# A helical minibinder against a DUF4878 protein from Anaerobiospirillum

A methionine, flanked by leucines and lysines on a target helix, marked the middle of this site. The target was a DUF4878 domain-containing protein from an unclassified Anaerobiospirillum, and the binder had 66 residues, forming two helices joined by a loop. All structures and outcomes were computed, with each model judged at its interface, and none was measured.

Target sequence: MLSKFKTLCAGLIMAVTVVACGGGSTPEETAKNYIEAVVASDLEAVVATVNIPDESKREDIKGKLGMLIASFQDKIQKNEGFDKYEIKDVVIKDNEATLTVISTFKNGETNSDDLRLIKVDGKWLINLKRKSSGLFDTRNSAPMEPPAPVEDPQ

Starting binder: SILDEFKKIDEEFDRIGELLERRLHRMLFEDDDDTPEDTRRFQRSINAHRTAMHAFRAFVKAYLNQ

Predicted complex (target, then binder):
Amino acid sequence: MLSKFKTLCAGLIMAVTVVACGGGSTPEETAKNYIEAVVASDLEAVVATVNIPDESKREDIKGKLGMLIASFQDKIQKNEGFDKYEIKDVVIKDNEATLTVISTFKNGETNSDDLRLIKVDGKWLINLKRKSSGLFDTRNSAPMEPPAPVEDPQ
Amino acid sequence: SILDEFKKIDEEFDRIGELLERRLHRMLFEDDDDTPEDTRRFQRSINAHRTAMHAFRAFVKAYLNQ
Repeated sequence: MLSKFKTLCAGLIMAVTVVACGGGSTPEETAKNYIEAVVASDLEAVVATVNIPDESKREDIKGKLGMLIASFQDKIQKNEGFDKYEIKDVVIKDNEATLTVISTFKNGETNSDDLRLIKVDGKWLINLKRKSSGLFDTRNSAPMEPPAPVEDPQ
Repeated sequence: SILDEFKKIDEEFDRIGELLERRLHRMLFEDDDDTPEDTRRFQRSINAHRTAMHAFRAFVKAYLNQ
């Protein structure tokens, strides 16, 4: 069946040509893409630097990122313009990384943004999820127990 | 002076903005079970703060250009 064979080839070609841009081969490259997109007020470019494993959350995340961009644009306006950025304190451990982006405005004020990144399929993306929830869930102070309070008579 | 008072008010707008930005970062990075309704309420709060802040800064700019 020749038509089915051609369909398989077309599908393979489409899969090869679909490439998400925004993630870089290093955490630094992705952080550069991120801050440059924020400064340019380019929401789609910012979204492209972010790991979104659950596509049903894309619109919600995009809305929150839009608010973050607006906040940074307000800082640019207040501080007479954007001057430069610098990426510092890069730590890479396995498929995870952290770094800090330092922005300097034309009046000398600075902004610091700590980013976490995760490597997915050979490229680094900003990892929005979580670190504190897991640690807090251990509840090191735990009234482990259901101790006494449940003495209530039943 | 009035210019000193303008600086104090602007600094308070910045402080409030930092608190709102911190909460936004928690919603994005720590992913506490916020609902779409929580997000909409927060977005309204952010917009109200930005509107008030921009109006204040426009007033100050007009005053200084007298």

In the starting model, binder helix 1 laid Leu24, Met27, Leu28 and Phe29 across a patch formed by target Lys64, Leu65, Met67, Leu68 and Leu128, while its Asp10 and Asp14 paired with target Lys78. Helix 2 met target Met67 through Gln43 and Ile46, and target Asp74 through Arg50 and His54. Each mutant was compared with the reference, the best design up to that point.

## The polar rim from Asp60 to Lys78

R15K+L19P+D34S+Q43E scored above the starting design and became the reference. Binder loop residue Asp34 had paired with target Lys64 but lay near target Asp60, and serine gave up both the attraction and the repulsion. Glu43 kept the glutamine's packing on target Met67, though it brought its own negative charge near Asp60. Positions 15 and 19 had no lasting contacts. The binder shifted and its Phe29 gained target Leu68, which may have helped, but no change could be credited alone.

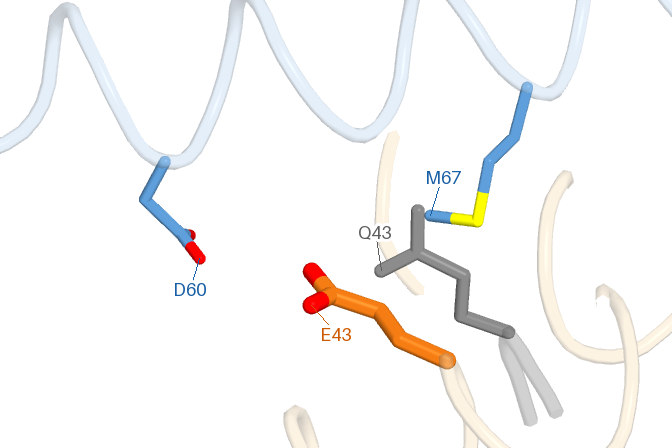
Q43E beside target Asp60 and Met67, with the old side chain gray, the new one orange and target residues blue. Dashes in these pictures mark polar contacts in a single prediction; only those that persist from model to model count as bonds in the text.

L20V+E21M+R22Y+R26K was strongly disfavored by the calculation, which could not place it with confidence. Of these helix 1 residues, only Glu21 had steadily engaged the target, packing on Ser71 and pairing with Lys75. Methionine could not form that salt bridge, a possible but unproven cause.

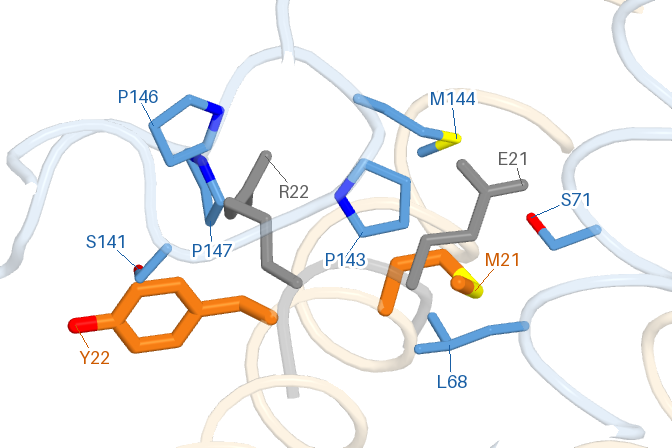
E21M and R22Y, with target Leu68, Ser71 and residues from Ser141 to Pro147.

D14W+E30Y+R50Y was predicted to be highly deleterious, and no reliable binding mode emerged. Binder Asp14 had paired with target Lys78, and binder Arg50 with target Asp74, while Glu30 in the loop had only grazed the target. Replacing complementary charges with bulky aromatic rings on both helices plausibly explained the loss.

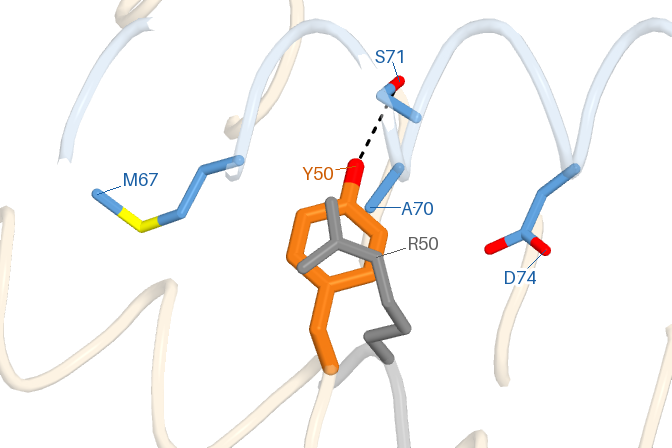
R50Y with target Met67, Ala70, Ser71 and Asp74.

R23M+R41Y scored far below the reference. Neither position touched the target consistently, before or after. A hydrogen bond to target Ser71 passed from binder Arg50 to Glu21, but the contacts did not explain so large a drop.

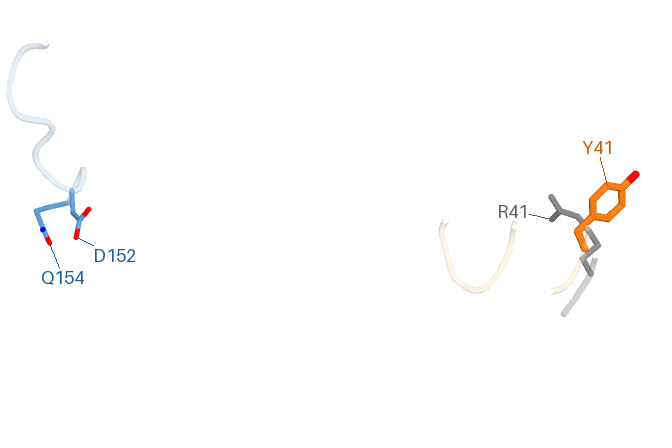
R41Y with target Asp152 and Gln154.

D32E+H49W+A62D was expected to enhance affinity and was carried forward. Loop position 32 and helix 2 position 62 stayed clear of the target, and the new Trp49 only brushed target Asp74. As the binder resettled, its Phe42 reached target Met67 and its Glu43 no longer lay close to target Asp60. The benefit therefore seemed indirect, with more nonpolar packing and less repulsion.

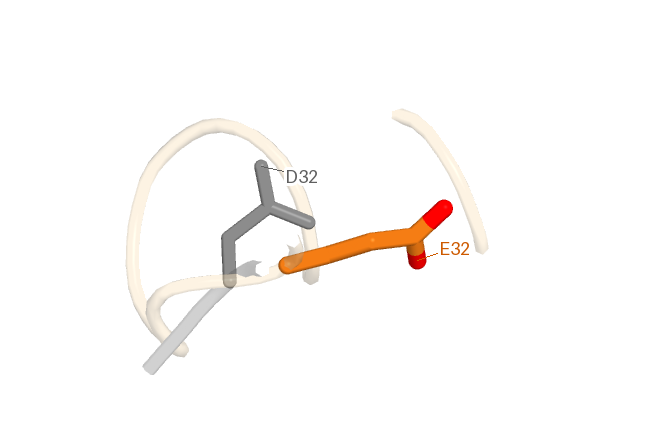
D32E, with no target residue near enough to be drawn.

## The nonpolar patch and the binder loop

D10Q+L28W+H54N was predicted to be strongly deleterious, leaving the binder's placement uncertain. Binder Leu28 had nestled against target Lys64, Leu65 and Leu68, where tryptophan may have been too large. The mutant also removed the charge that paired Asp10 with target Lys78 and replaced the histidine that hydrogen-bonded to target Asp74, so the causes could not be separated.

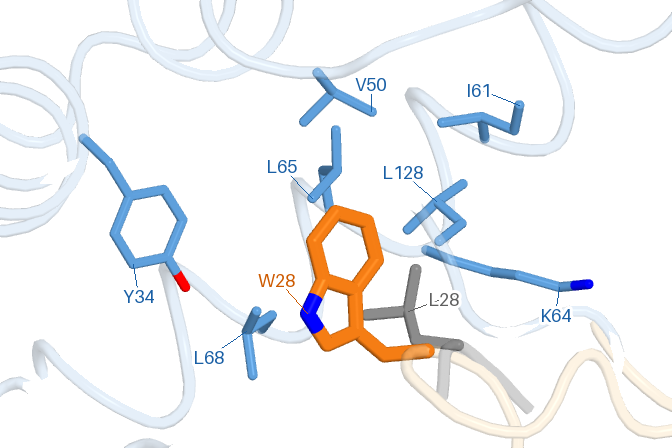
L28W with target residues including Ile61, Lys64, Leu65, Leu68 and Leu128.

L20F+F42L+I46L was predicted to be neutral, and the reference stayed. Leucines at helix 2 positions 42 and 46 packed on target Met67 as phenylalanine and isoleucine had, suggesting that its flexible side chain accepted several nonpolar shapes. Position 20 remained without a steady partner. The binder moved, and its Arg50 lost the hydrogen bond to target Ser71.

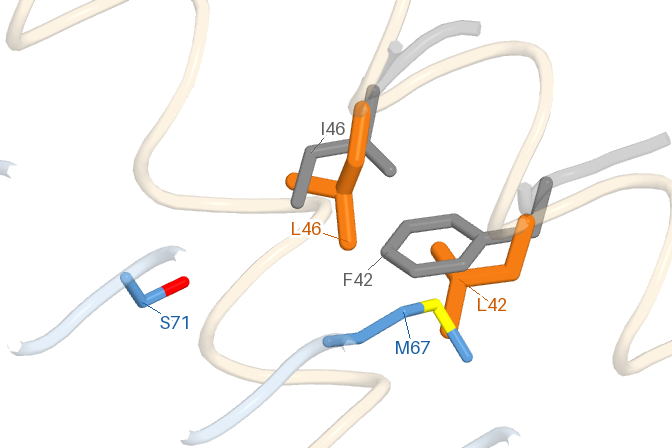
I46L and F42L with target Met67 and Ser71.

R22I+D31W+H54N was expected to reduce affinity sharply. Trp31 in the loop packed on target Lys131, which aspartate had only skimmed, but Ile22 lost the arginine's contact with target Pro143. The shorter Asn54 did not keep the hydrogen bond to target Asp74, and binder Ile46 left Met67 as the pose shifted. Both mutants carrying H54N had fared badly, hinting that the histidine mattered.

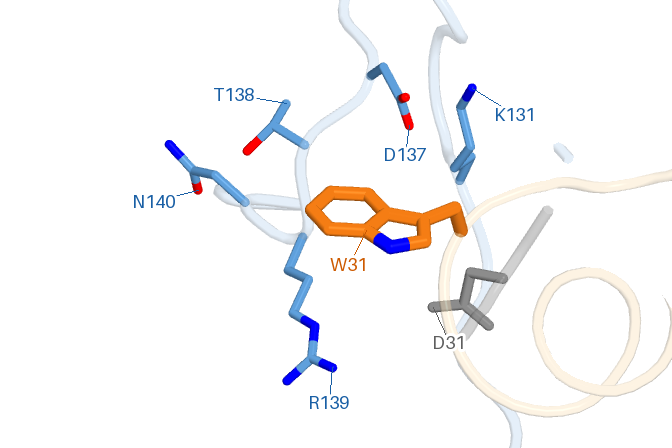
D31W, with the old binder laid onto the new pose, near target Lys131 and Asp137 to Asn140.

The calculation disfavored E5I+H25L+F42L+E43Q. Ile5 stayed off the interface, and Leu25 traded the histidine's faint contact with target Asp113 for one with Leu68. Positions 42 and 43 still packed on target Met67, but binder Ile46 no longer did. Thinner coverage of the methionine may have outweighed a new contact between binder Glu30 and target Arg130.

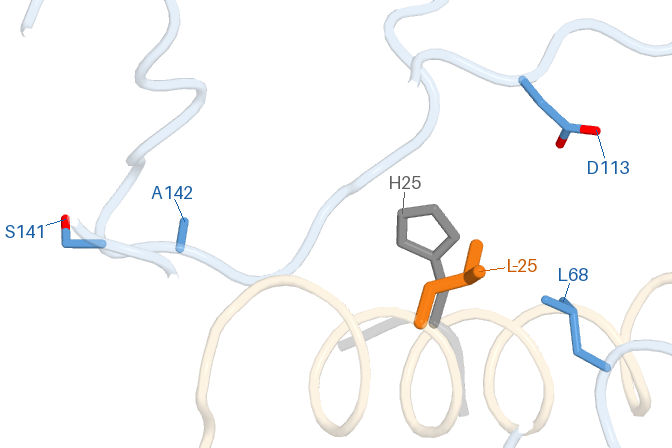
H25L with target Leu68, Asp113, Ser141 and Ala142.

L28F+F29W+S34W scored well below the reference, by a large margin. Phe28 kept the leucine's partners and added target Leu128. Trp29 reached target Leu115 and Ile126, but gave up Leu68 and the backbone hydrogen bond to Arg116. Trp34 found no stable partner, and binder Leu24 came off target Lys64. The larger rings appeared to displace the end of helix 1 rather than improve its fit.

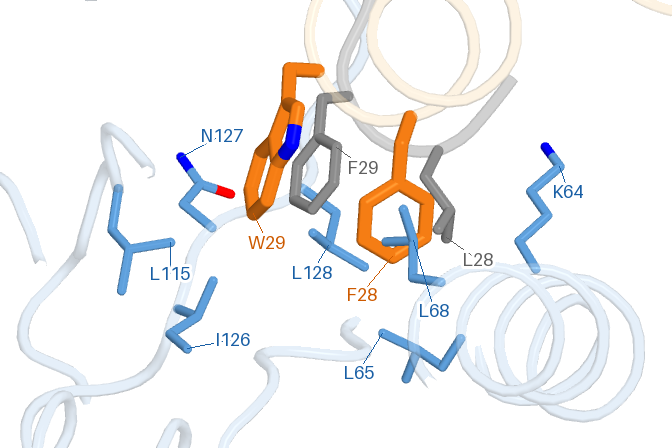
L28F and F29W with target residues including Lys64, Leu68, Leu115, Ile126 and Leu128.

## Around Met67 and Lys64

I46L+A52P was favored by the calculation and became the reference. Leu46 packed on target Met67 as isoleucine had, position 52 stayed off the target, and binder Met53 lost its packing on target Asp74. These contacts offered no clear reason for the gain. Proline usually strains a helix and might have adjusted helix 2, but its effect was not isolated.

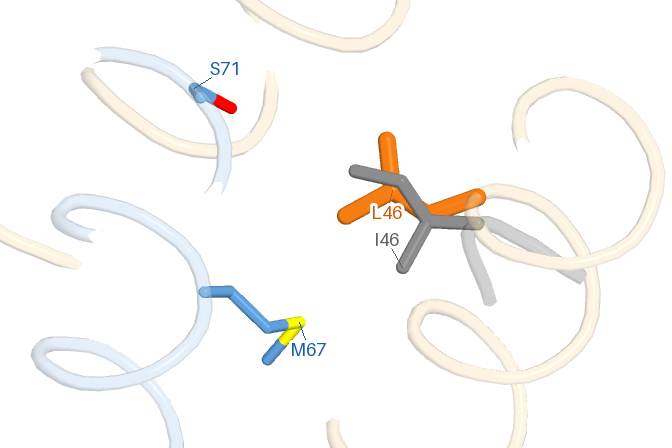
I46L with target Met67 and Ser71.

L24D+F42L+L64K was predicted to be beneficial and was also kept. Binder Asp24 still packed on target Lys64 and Met67, and replaced the leucine's packing on Leu68 with a hydrogen bond to that residue's backbone. Its negative charge may also have suited the nearby lysine. Leu42 maintained contact with Met67, while binder position 64 remained outside the interface. Binder Glu21 took over the hydrogen bond to target Ser71 from Arg50, despite approaching the like charge of target Asp74.

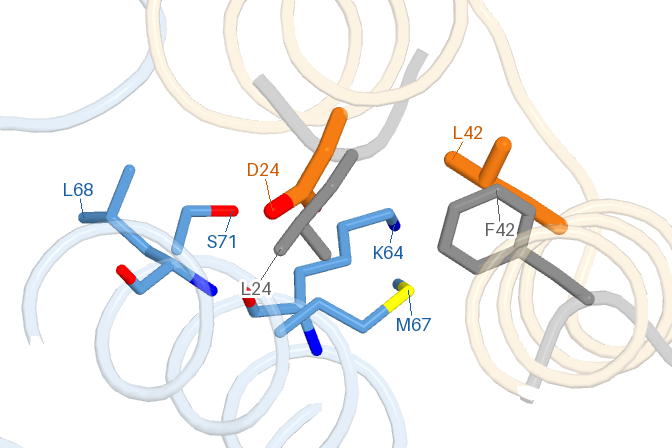
L24D and F42L with target Lys64, Met67, Leu68 and Ser71.

D14A+M27F+E30K was expected to reduce affinity greatly, and yielded no trustworthy complex. Alanine removed the salt bridge from binder position 14 to target Lys78. Phenylalanine put a rigid ring where Met27 had rested on target Lys64, and Lys30 introduced a positive charge where glutamate had grazed target Lys129. Any of these could have contributed.

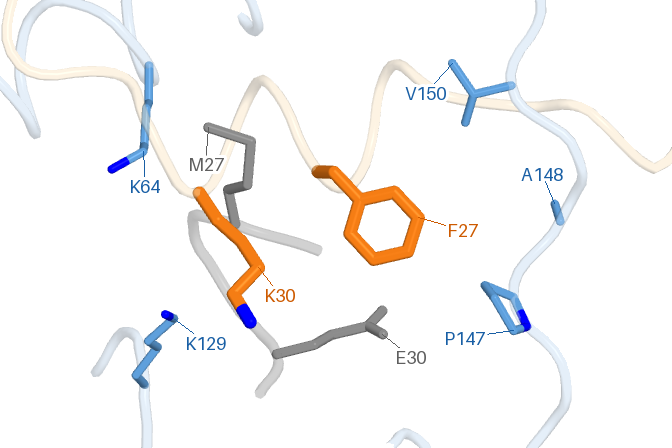
M27F and E30K, laid onto the earlier design's pose, with target residues including Lys64 and Lys129.

D24L+F29Y+E43Q scored below the reference. Leu24 regained packing on target Leu68 but lost the hydrogen bond to its backbone. Tyr29 held target Leu128 while losing Leu68 and the backbone bond to Arg116, and Gln43 stayed on Met67. As with tryptophan earlier, enlarging Phe29 coincided with a shifted pose, suggesting little room there.

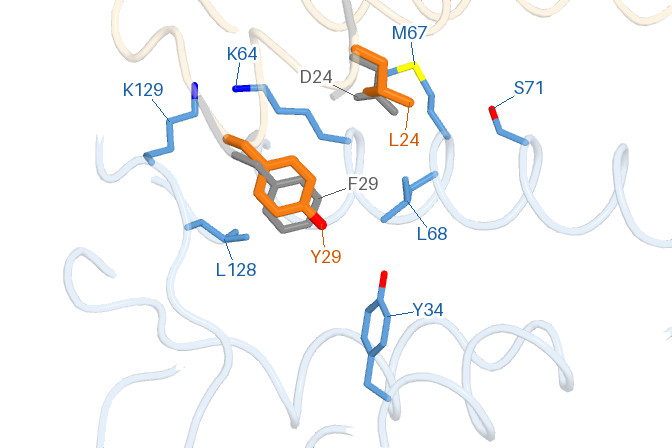
F29Y and D24L with target residues including Lys64, Met67, Leu68 and Leu128.

L28E+R50M was heavily disfavored, with no dependable pose. Glutamate put a charge where binder Leu28 had packed on target Lys64, Leu65 and Leu128, and burying it would probably be costly. Methionine could not reproduce the salt bridge from binder Arg50 to target Asp74.

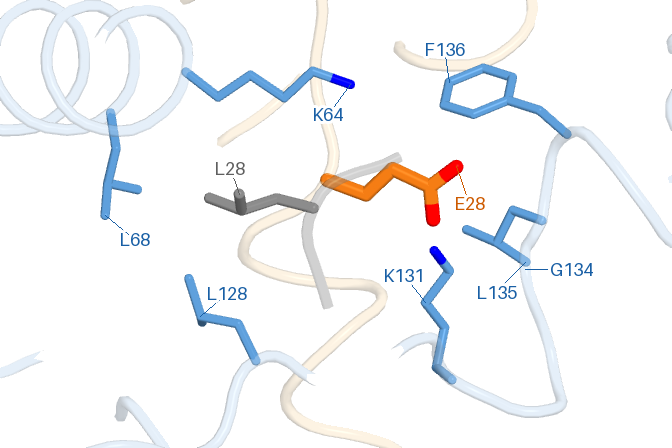
L28E with target residues including Lys64, Leu68 and Leu128.

L28D+L42F+M53L likewise scored far below the reference and could not be positioned reliably. Phe42 had packed on target Met67 in earlier references, and binder Met53 had only brushed target Asp74. The likeliest cause was therefore the aspartate, another charge in the nonpolar seat of Leu28.

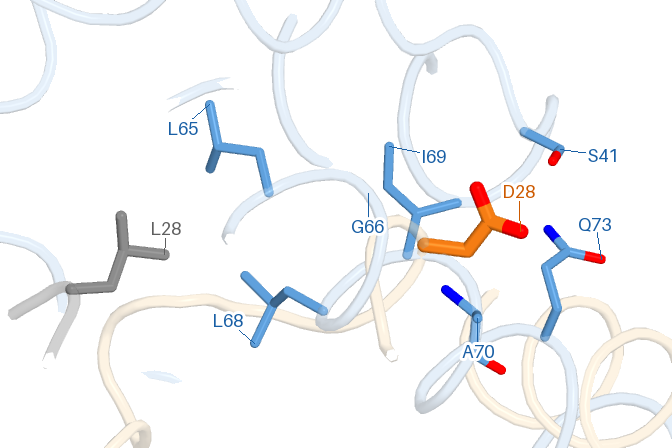
L28D, laid onto the earlier design's pose, with target residues including Leu65, Leu68 and Ile69.

## What the target wants

The best design combined R15K+L19P+D34S+Q43E, D32E+H49W+A62D, I46L+A52P and L24D+F42L+L64K. It scored far above the start, and its interface was predicted with confidence.

Final binder: SILDEFKKIDEEFDKIGEPLERRDHRMLFEDEDSTPEDTRRLERSLNAWRTPMHAFRAFVKDYKNQ

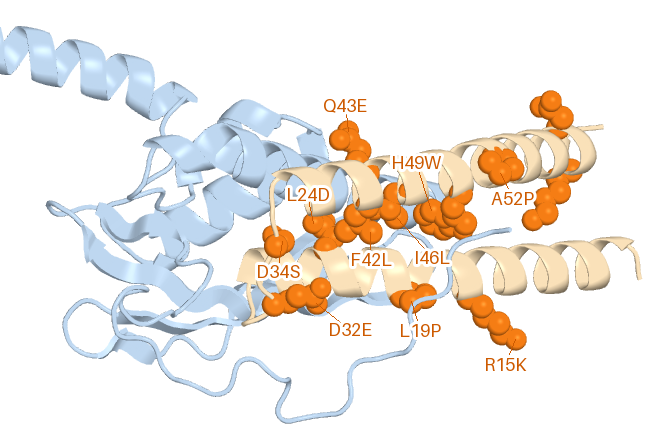
The final complex, with the target pale blue, the binder pale orange and side chains that differ from the start as orange spheres.

The predictions favored a closely fitted nonpolar center. Binder Leu28 and Phe29 covered target Leu65, Leu68 and Leu128, Met27 rested on target Lys64, and Leu42, Leu46 and the stem of Glu43 surrounded target Met67. Positions 42 and 46 tolerated modest hydrophobic swaps, and position 24 accepted an aspartate that bonded to the target backbone.

Around that center, the favored designs kept complementary polar groups: binder Asp10 and Asp14 for target Lys78, Glu21 for target Ser71, and Arg50 and His54 for target Asp74. In the final model, binder Asp33 also paired with target Lys129, and Ser34 and Thr39 hydrogen-bonded to target Lys64 and Asp60, respectively.

The calculations argued against charged or aromatic residues at position 28, larger rings at 29, and removing the polar partners of target Asp74 and Lys78. Because every mutant carried several changes, these preferences remained inferences from combinations.